# Minibinder mutations against a Saprospiraceae single-stranded DNA-binding protein

The target was the single-stranded DNA-binding protein of a Saprospiraceae bacterium.

Target sequence: MVSFKNKVQLIGYIGQEVQLRKLNNGTSVATISLATNNSYKKANGEVVKTTDWHTLIAWGRTAELFHELTGKGKQVAICGQLRYNTYNDKNGKPQRTTQIFVQEFLVLSPADKHSSK

Starting binder sequence: GSSDDYSAVLRFRNGRLVSVEASGLDSDSFRPRANLEDYSEAKRRRILAFFRRHYPNAEIEYDD

Predicted complex (target, then binder):
Amino acid sequence: MVSFKNKVQLIGYIGQEVQLRKLNNGTSVATISLATNNSYKKANGEVVKTTDWHTLIAWGRTAELFHELTGKGKQVAICGQLRYNTYNDKNGKPQRTTQIFVQEFLVLSPADKHSSK
Amino acid sequence: GSSDDYSAVLRFRNGRLVSVEASGLDSDSFRPRANLEDYSEAKRRRILAFFRRHYPNAEIEYDD
Repeated sequence: MVSFKNKVQLIGYIGQEVQLRKLNNGTSVATISLATNNSYKKANGEVVKTTDWHTLIAWGRTAELFHELTGKGKQVAICGQLRYNTYNDKNGKPQRTTQIFVQEFLVLSPADKHSSK
Repeated sequence: GSSDDYSAVLRFRNGRLVSVEASGLDSDSFRPRANLEDYSEAKRRRILAFFRRHYPNAEIEYDD
């Protein structure tokens, strides 16, 4: 896949248990909630930390591996593509969602752990 | 299936699975990897069973 056309790289924490299901054709699909942390400095010098939440979708063997190798609280690095969906809610109001289709992932150590030797 | 098996490396230390890597044989194929040293024993056993089922030709490394 051409990396410059549509590429997302994130490092973050799995926020909820990975949901794995199978489609009618046997293909596995995983839905993952990923948190990424941000920080910025206020005018008074105080550092503020915030969190952004991302919806990740994985397919096939990648979905199965994601489900097997990760879980709530695990830190992962992912590479994937942005996808946008539009649907109507129960009131008929149009809604837009952003999803990231995972191509690659690496399980990392949690960012909060301290290395002591 | 077996005709599309991917390569994998399973690393053991003191009889315990400590890391896994699944990778493609001949291509730019993406494969995930994980260090399992802080996983529970029950989770390690589940992961080992998964890899034995889906990667029957995985390479085994011992780091004893």

All structures and effects described here came from computational prediction, and none was confirmed by experiment.

## The helix end and outer loops

For the H54N/N57D design, predicted affinity stayed about level with that of the starting binder, which remained the reference. Binder His54, in the helix, had only grazed target Arg61 and Glu64, whereas Asn54 lay against Arg61 and hydrogen-bonded to it through backbone. Loop position 57 made no lasting contact in either form. The added contacts brought no evident benefit.

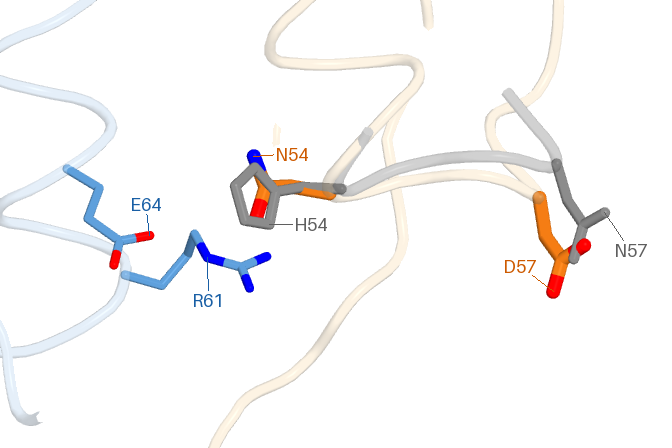
H54N/N57D near target Arg61 and Glu64, with old side chains in gray, new ones in orange and target residues in blue. Dashes in these pictures mark polar contacts in a single prediction; the text follows the consensus of the predictions, so the two can differ.

D28M yielded a binder predicted to grip the target less firmly than the reference, and it was discarded. Binder Asp28 lay in a loop without sustained target contact, and the variant could not be placed reliably, so the contacts offered no explanation.

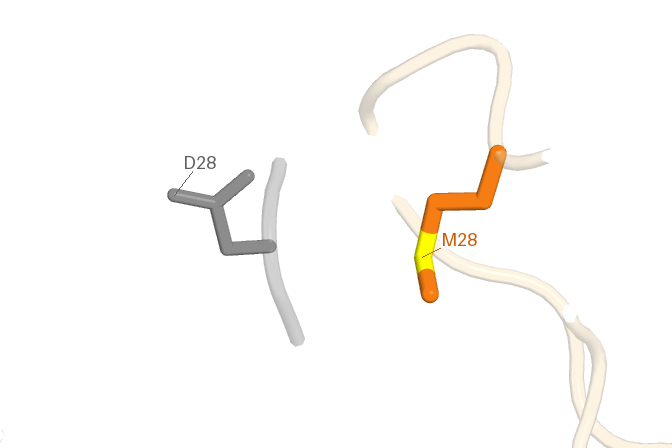
D28M, overlaid on the reference pose, with no target residue close enough to draw.

## The third strand and the neighboring helix

The computed outcome of P32V/K43R was strongly positive for binding, and this design became the reference. In the binder's third strand, Val32 kept proline's contacts with target Leu65 and Phe105, while the adjacent Arg31 gained backbone hydrogen bonding to Phe105. In the helix, Arg43 kept lysine's bond to the target's Glu68 backbone and also reached that of Thr70. Valine suits strands better than proline, and arginine offers more hydrogen-bond donors, so either mutation may have contributed.

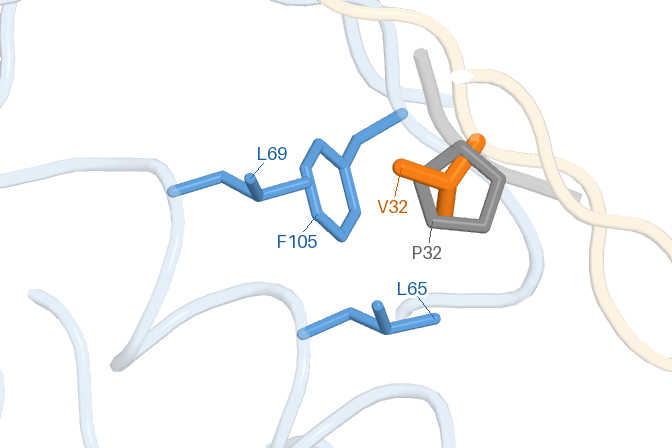
P32V beside target Leu65, Leu69 and Phe105.

Following A34Q/R43V, the modelled complex was far less stable, and the reference was kept. Binder Ala34 had rested against target Val107, and Arg43 had bonded to the target backbone. No dependable placement emerged. Glutamine may have crowded the strand, and a valine side chain cannot donate hydrogen bonds, but the effects were not separated.

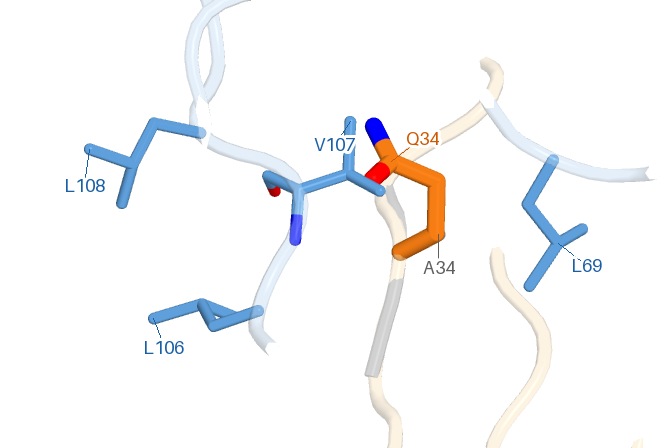
A34Q, overlaid on the reference pose, near target Leu69, Leu106, Val107 and Leu108.

V32F/A34V was a large predicted loss for binding and was not retained. The binder adopted a different pose: Phe32 met target Ile11 and Leu108 in place of Leu65 and Phe105, and Val34 met Leu108 in place of Val107. The enlarged pair probably did not fit the original site, despite being hydrophobic.

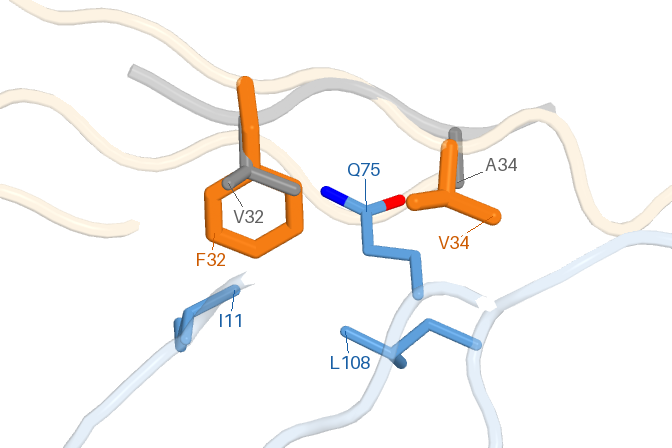
V32F/A34V near target Ile11, Gln75 and Leu108, with the old binder overlaid on the new pose.

For R31V, predicted affinity fell below that of the reference, which was kept. Binder Arg31 had lain against target Glu104 and paired with the Phe105 backbone. Val31 only brushed these residues, and binder Arg33 lost contact with target Leu106. A long, positive side chain seemed better suited to the acidic Glu104.

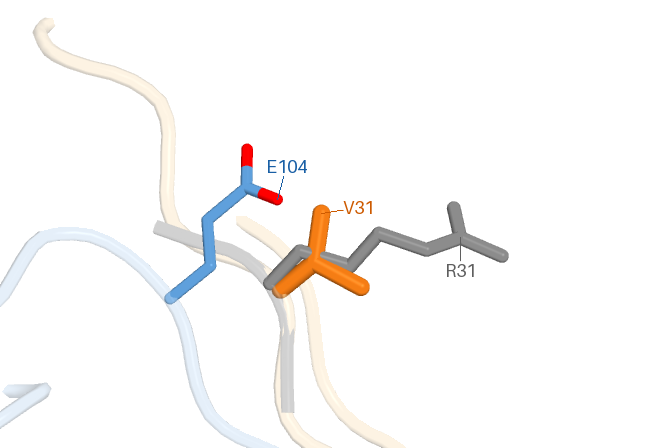
R31V beside target Glu104.

R46E gave a binder expected to hold the target far less firmly, and it was dropped. Arg46, in the binder's helix, had formed a salt bridge with target Glu68. The variant could not be positioned with confidence, plausibly because reversing the charge turned attraction into repulsion.

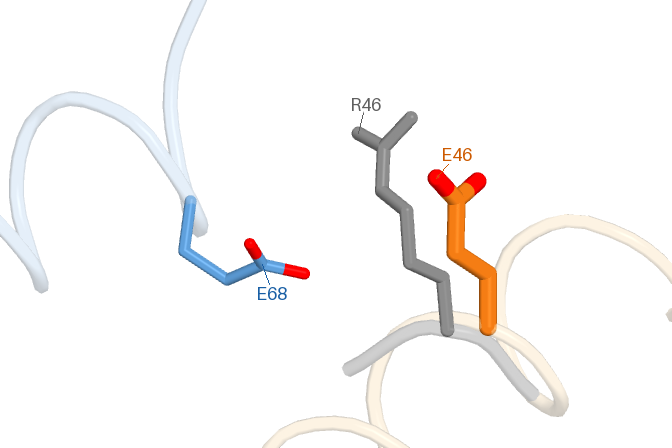
R46E, overlaid on the reference pose, near target Glu68.

Computed against the reference, R31V/V32M was negative for binding and was set aside. Binder Val31 kept the backbone pairing with target Phe105 but lost arginine's contact with Glu104. Met32 reached target Leu69 as well as Leu65 and Phe105, yet this wider contact did not rescue a mutation already unfavorable alone.

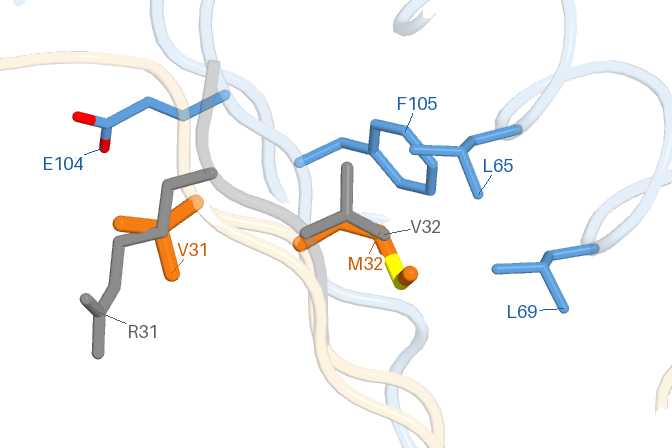
R31V/V32M near target Leu65, Leu69, Glu104 and Phe105.

With A34E, the predicted complex was much less stable, and the reference stood. The binder's small alanine had fitted against target Val107, whereas the glutamate variant found no reliable pose. A larger, charged side chain was probably hard to accommodate on this hydrophobic patch.

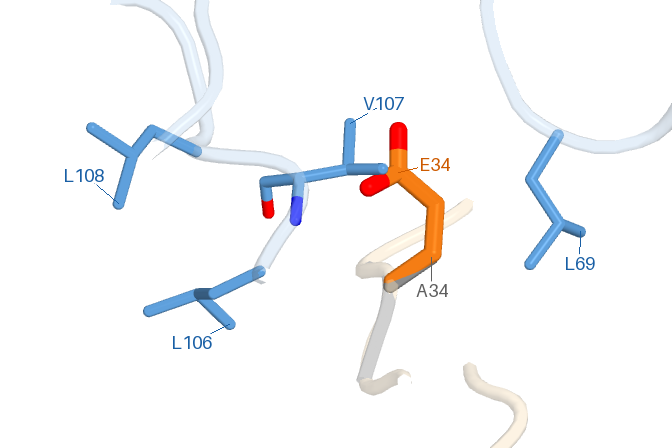
A34E, overlaid on the reference pose, near target Leu69, Leu106, Val107 and Leu108.

## The helix face and its adjoining loops

I47R/F50K amounted to a large loss in predicted binding and was discarded. In the binder's helix, Ile47 had contacted target Glu68 and Leu69, and Phe50 had covered Glu64 and Glu68. The variant had no well-defined placement. Although positive charges might seem suited to these glutamates, nonpolar contact apparently mattered more at one or both positions.

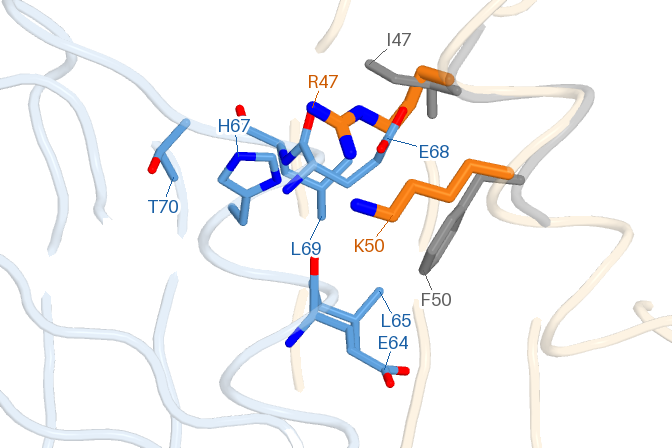
I47R/F50K, overlaid on the reference pose, near target Glu64, Leu65, His67, Glu68, Leu69 and Thr70.

For Y39K/R46L, computed affinity fell steeply, leaving the reference unchanged. Binder Tyr39, in a loop, had hydrogen-bonded to the target's Leu69 backbone and leaned against Lys74. Lysine there could repel Lys74, and Leu46 could not replace arginine's salt bridge to Glu68. No trustworthy pose was obtained, and either change could have been responsible.

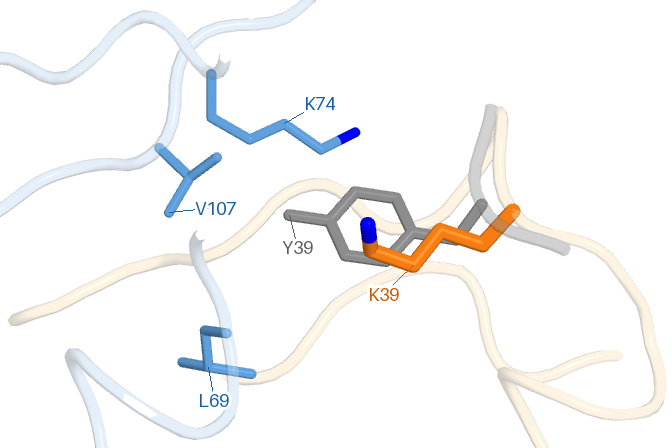
Y39K, overlaid on the reference pose, near target Leu69, Lys74 and Val107.

F50L produced a binder with a weaker predicted grip than the reference and was not kept. Binder Leu50 retained phenylalanine's contacts with target Glu64 and Glu68 and added Leu65, while binder His54 engaged Arg61 and Glu64. However, the binder's strand lost contacts, Val32 with Leu65 and Arg33 with Leu106. The aromatic ring may have seated the whole binder better.

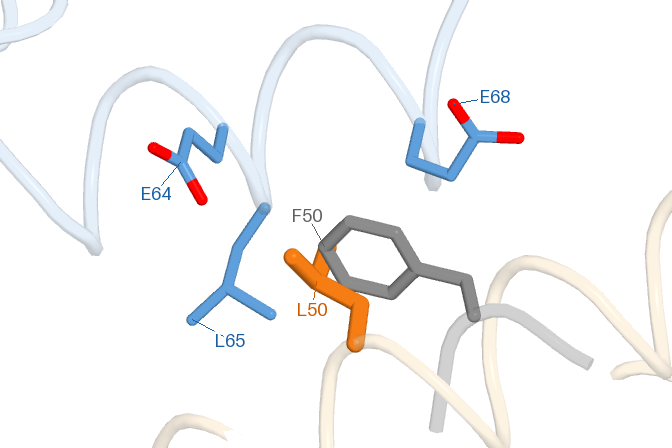
F50L beside target Glu64, Leu65 and Glu68.

The computed effect of R31I/R46N on binding was strongly negative, so it was not carried forward. The mutations removed binder arginines that had faced target Glu104 and Glu68, respectively, and the variant's position was uncertain. The result fitted earlier losses at both sites and suggested a preference for positive charge.

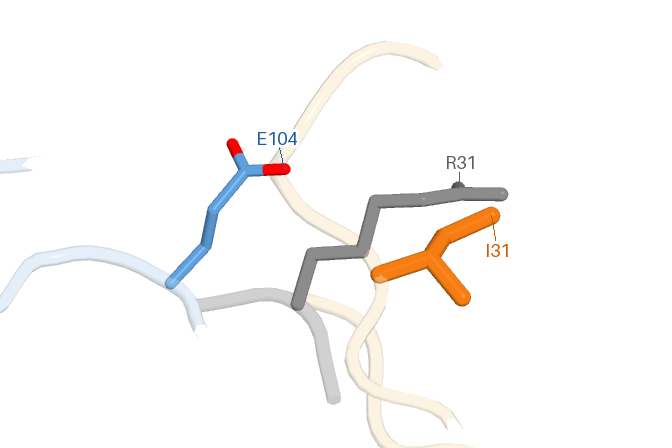
R31I, overlaid on the reference pose, near target Glu104.

Following D38S/R43Y, the complex was predicted to be far less stable, and the reference was retained. Binder Asp38, in a loop, had scarcely reached target Pro110, whereas Arg43 had bonded to the Glu68 and Thr70 backbone. No credible pose emerged. Losing arginine seemed the likelier cause, although neither mutation was tested alone.

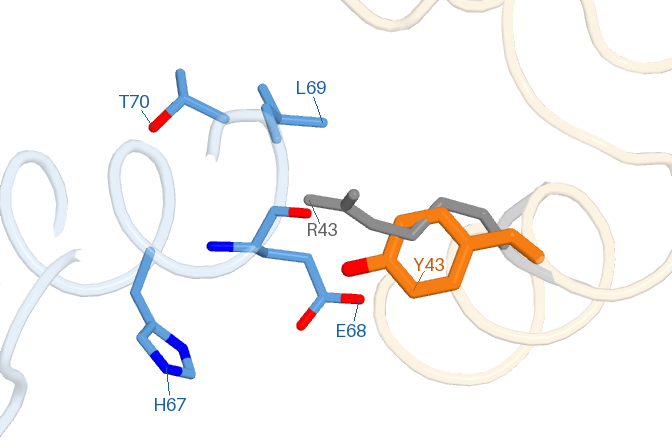
R43Y, overlaid on the reference pose, near target His67, Glu68, Leu69 and Thr70.

A34D/I47T was a major predicted setback for binding and was dropped. Binder Asp34 lay against target Leu69 as well as Val107, while Thr47 exchanged isoleucine's nonpolar contacts for a hydrogen bond to Glu68. The pose shifted, and binder Arg43 lost its bond to target Thr70. Polar groups around Leu69 probably cost more than the new bond supplied.

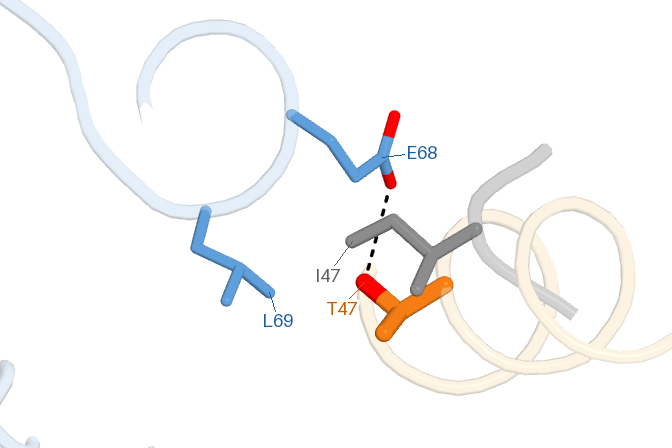
I47T beside target Glu68 and Leu69.

For S2Y/Y55F, predicted affinity dropped far below that of the reference, which stayed in place. Binder Ser2 had made no persistent contact, and Tyr55, in the loop after the helix, had rested on target Arg61 and Leu65. The variant could not be placed reliably. Since phenylalanine preserves the ring, these contacts did not explain the decline.

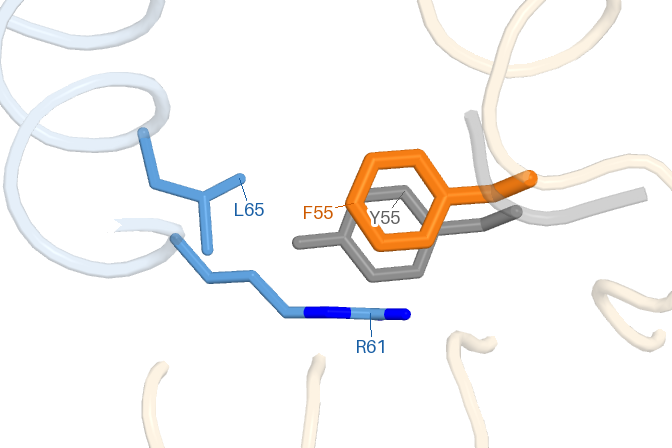
Y55F, overlaid on the reference pose, near target Arg61 and Leu65.

## The strand's ends and the helix

S29P yielded a binder predicted to grip the target more firmly, and it became the reference. Binder Ser29, in the loop before the third strand, had hardly contacted target Gln103, whereas Pro29 formed a backbone hydrogen bond with it. Proline restricts backbone motion and may have held the loop in a suitable shape.

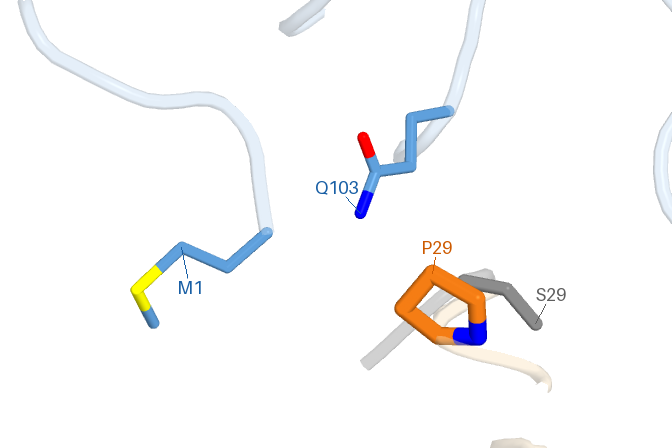
S29P near target Met1 and Gln103.

Computed against the new reference, F50V was strongly negative for binding and was discarded. Binder Val50 touched target Glu68 but no longer Glu64. Binder Val32, Asn35 and Asp38 lost contact with target Leu65, Ser109 and Pro110, respectively. New contacts, including a salt bridge from binder Arg53 to Glu64, did not compensate. Together with F50L, this suggested that position 50 needed a large side chain.

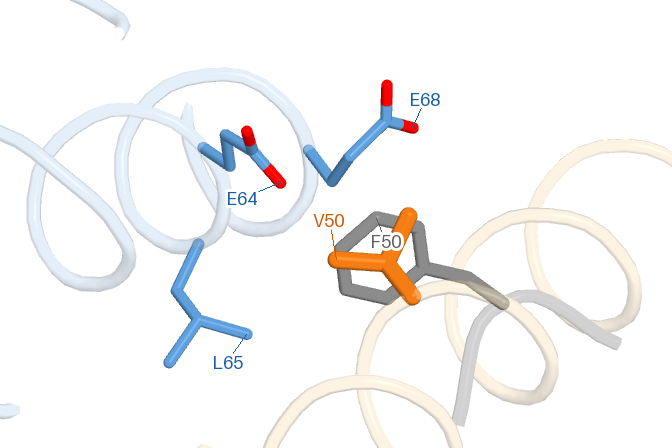
F50V beside target Glu64, Leu65 and Glu68.

After N35V, the modelled complex was far less stable, and the reference was kept. Asn35, in the binder's third strand, had lain against target Ser109, but Val35 made no lasting contact. The pose shifted, and binder Asp38 parted from target Pro110. Asparagine may have better suited the polar serine or the local backbone shape.

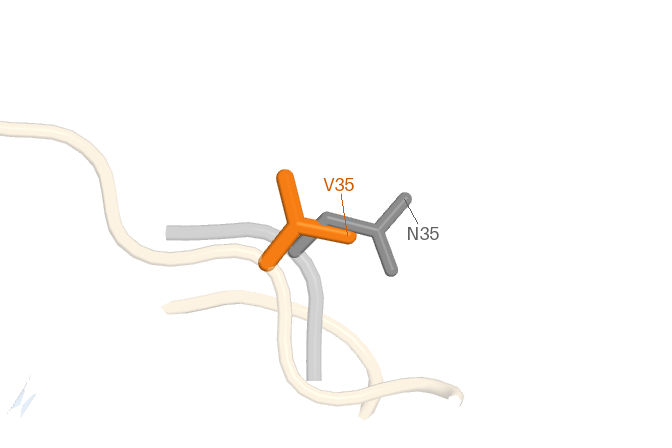
N35V, with the old binder overlaid on the new pose and no target residue close enough to draw.

## The complete interface

The best design carried S29P/P32V/K43R and was predicted to bind far better than the starting binder, with a confidently modelled interface.

Final binder sequence: GSSDDYSAVLRFRNGRLVSVEASGLDSDPFRVRANLEDYSEARRRRILAFFRRHYPNAEIEYDD

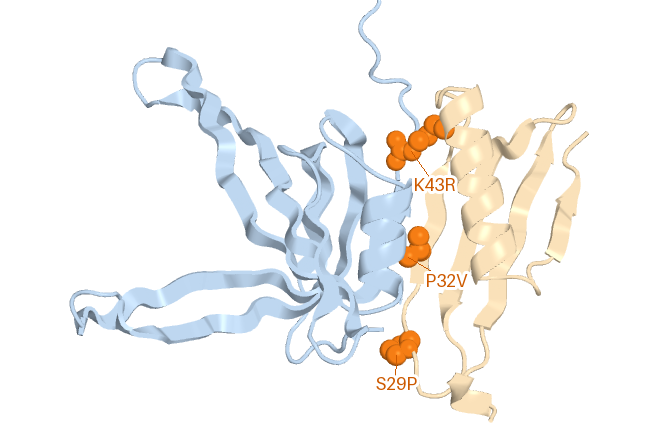
The final complex, with the target in pale blue, the binder in pale orange and side chains that differ from the start as orange spheres.

The predictions favored a binder strand paired with the backbone of target Phe105 and Val107. Along it, they preferred Pro29 by target Gln103, Arg31 forming a salt bridge with Glu104, a compact hydrophobic Val32 against Leu65 and Phe105, a small Ala34 against Leu69 and Val107, and a polar Asn35 by Ser109.

Against the target's helix, they favored aromatic Phe50 and positive Arg46, although the latter's salt bridge to Glu68 was not evident in the final model. Nonpolar Ile47 and the hydrogen-bond donors Tyr39 and Arg43 also appeared useful, but were changed only alongside other positions.

The predictions argued against larger or charged residues at binder position 34, smaller ones at 50, valine at 31 or 35, acid at 46, and methionine at 28. New contacts were no assurance of stronger predicted binding when established ones were lost.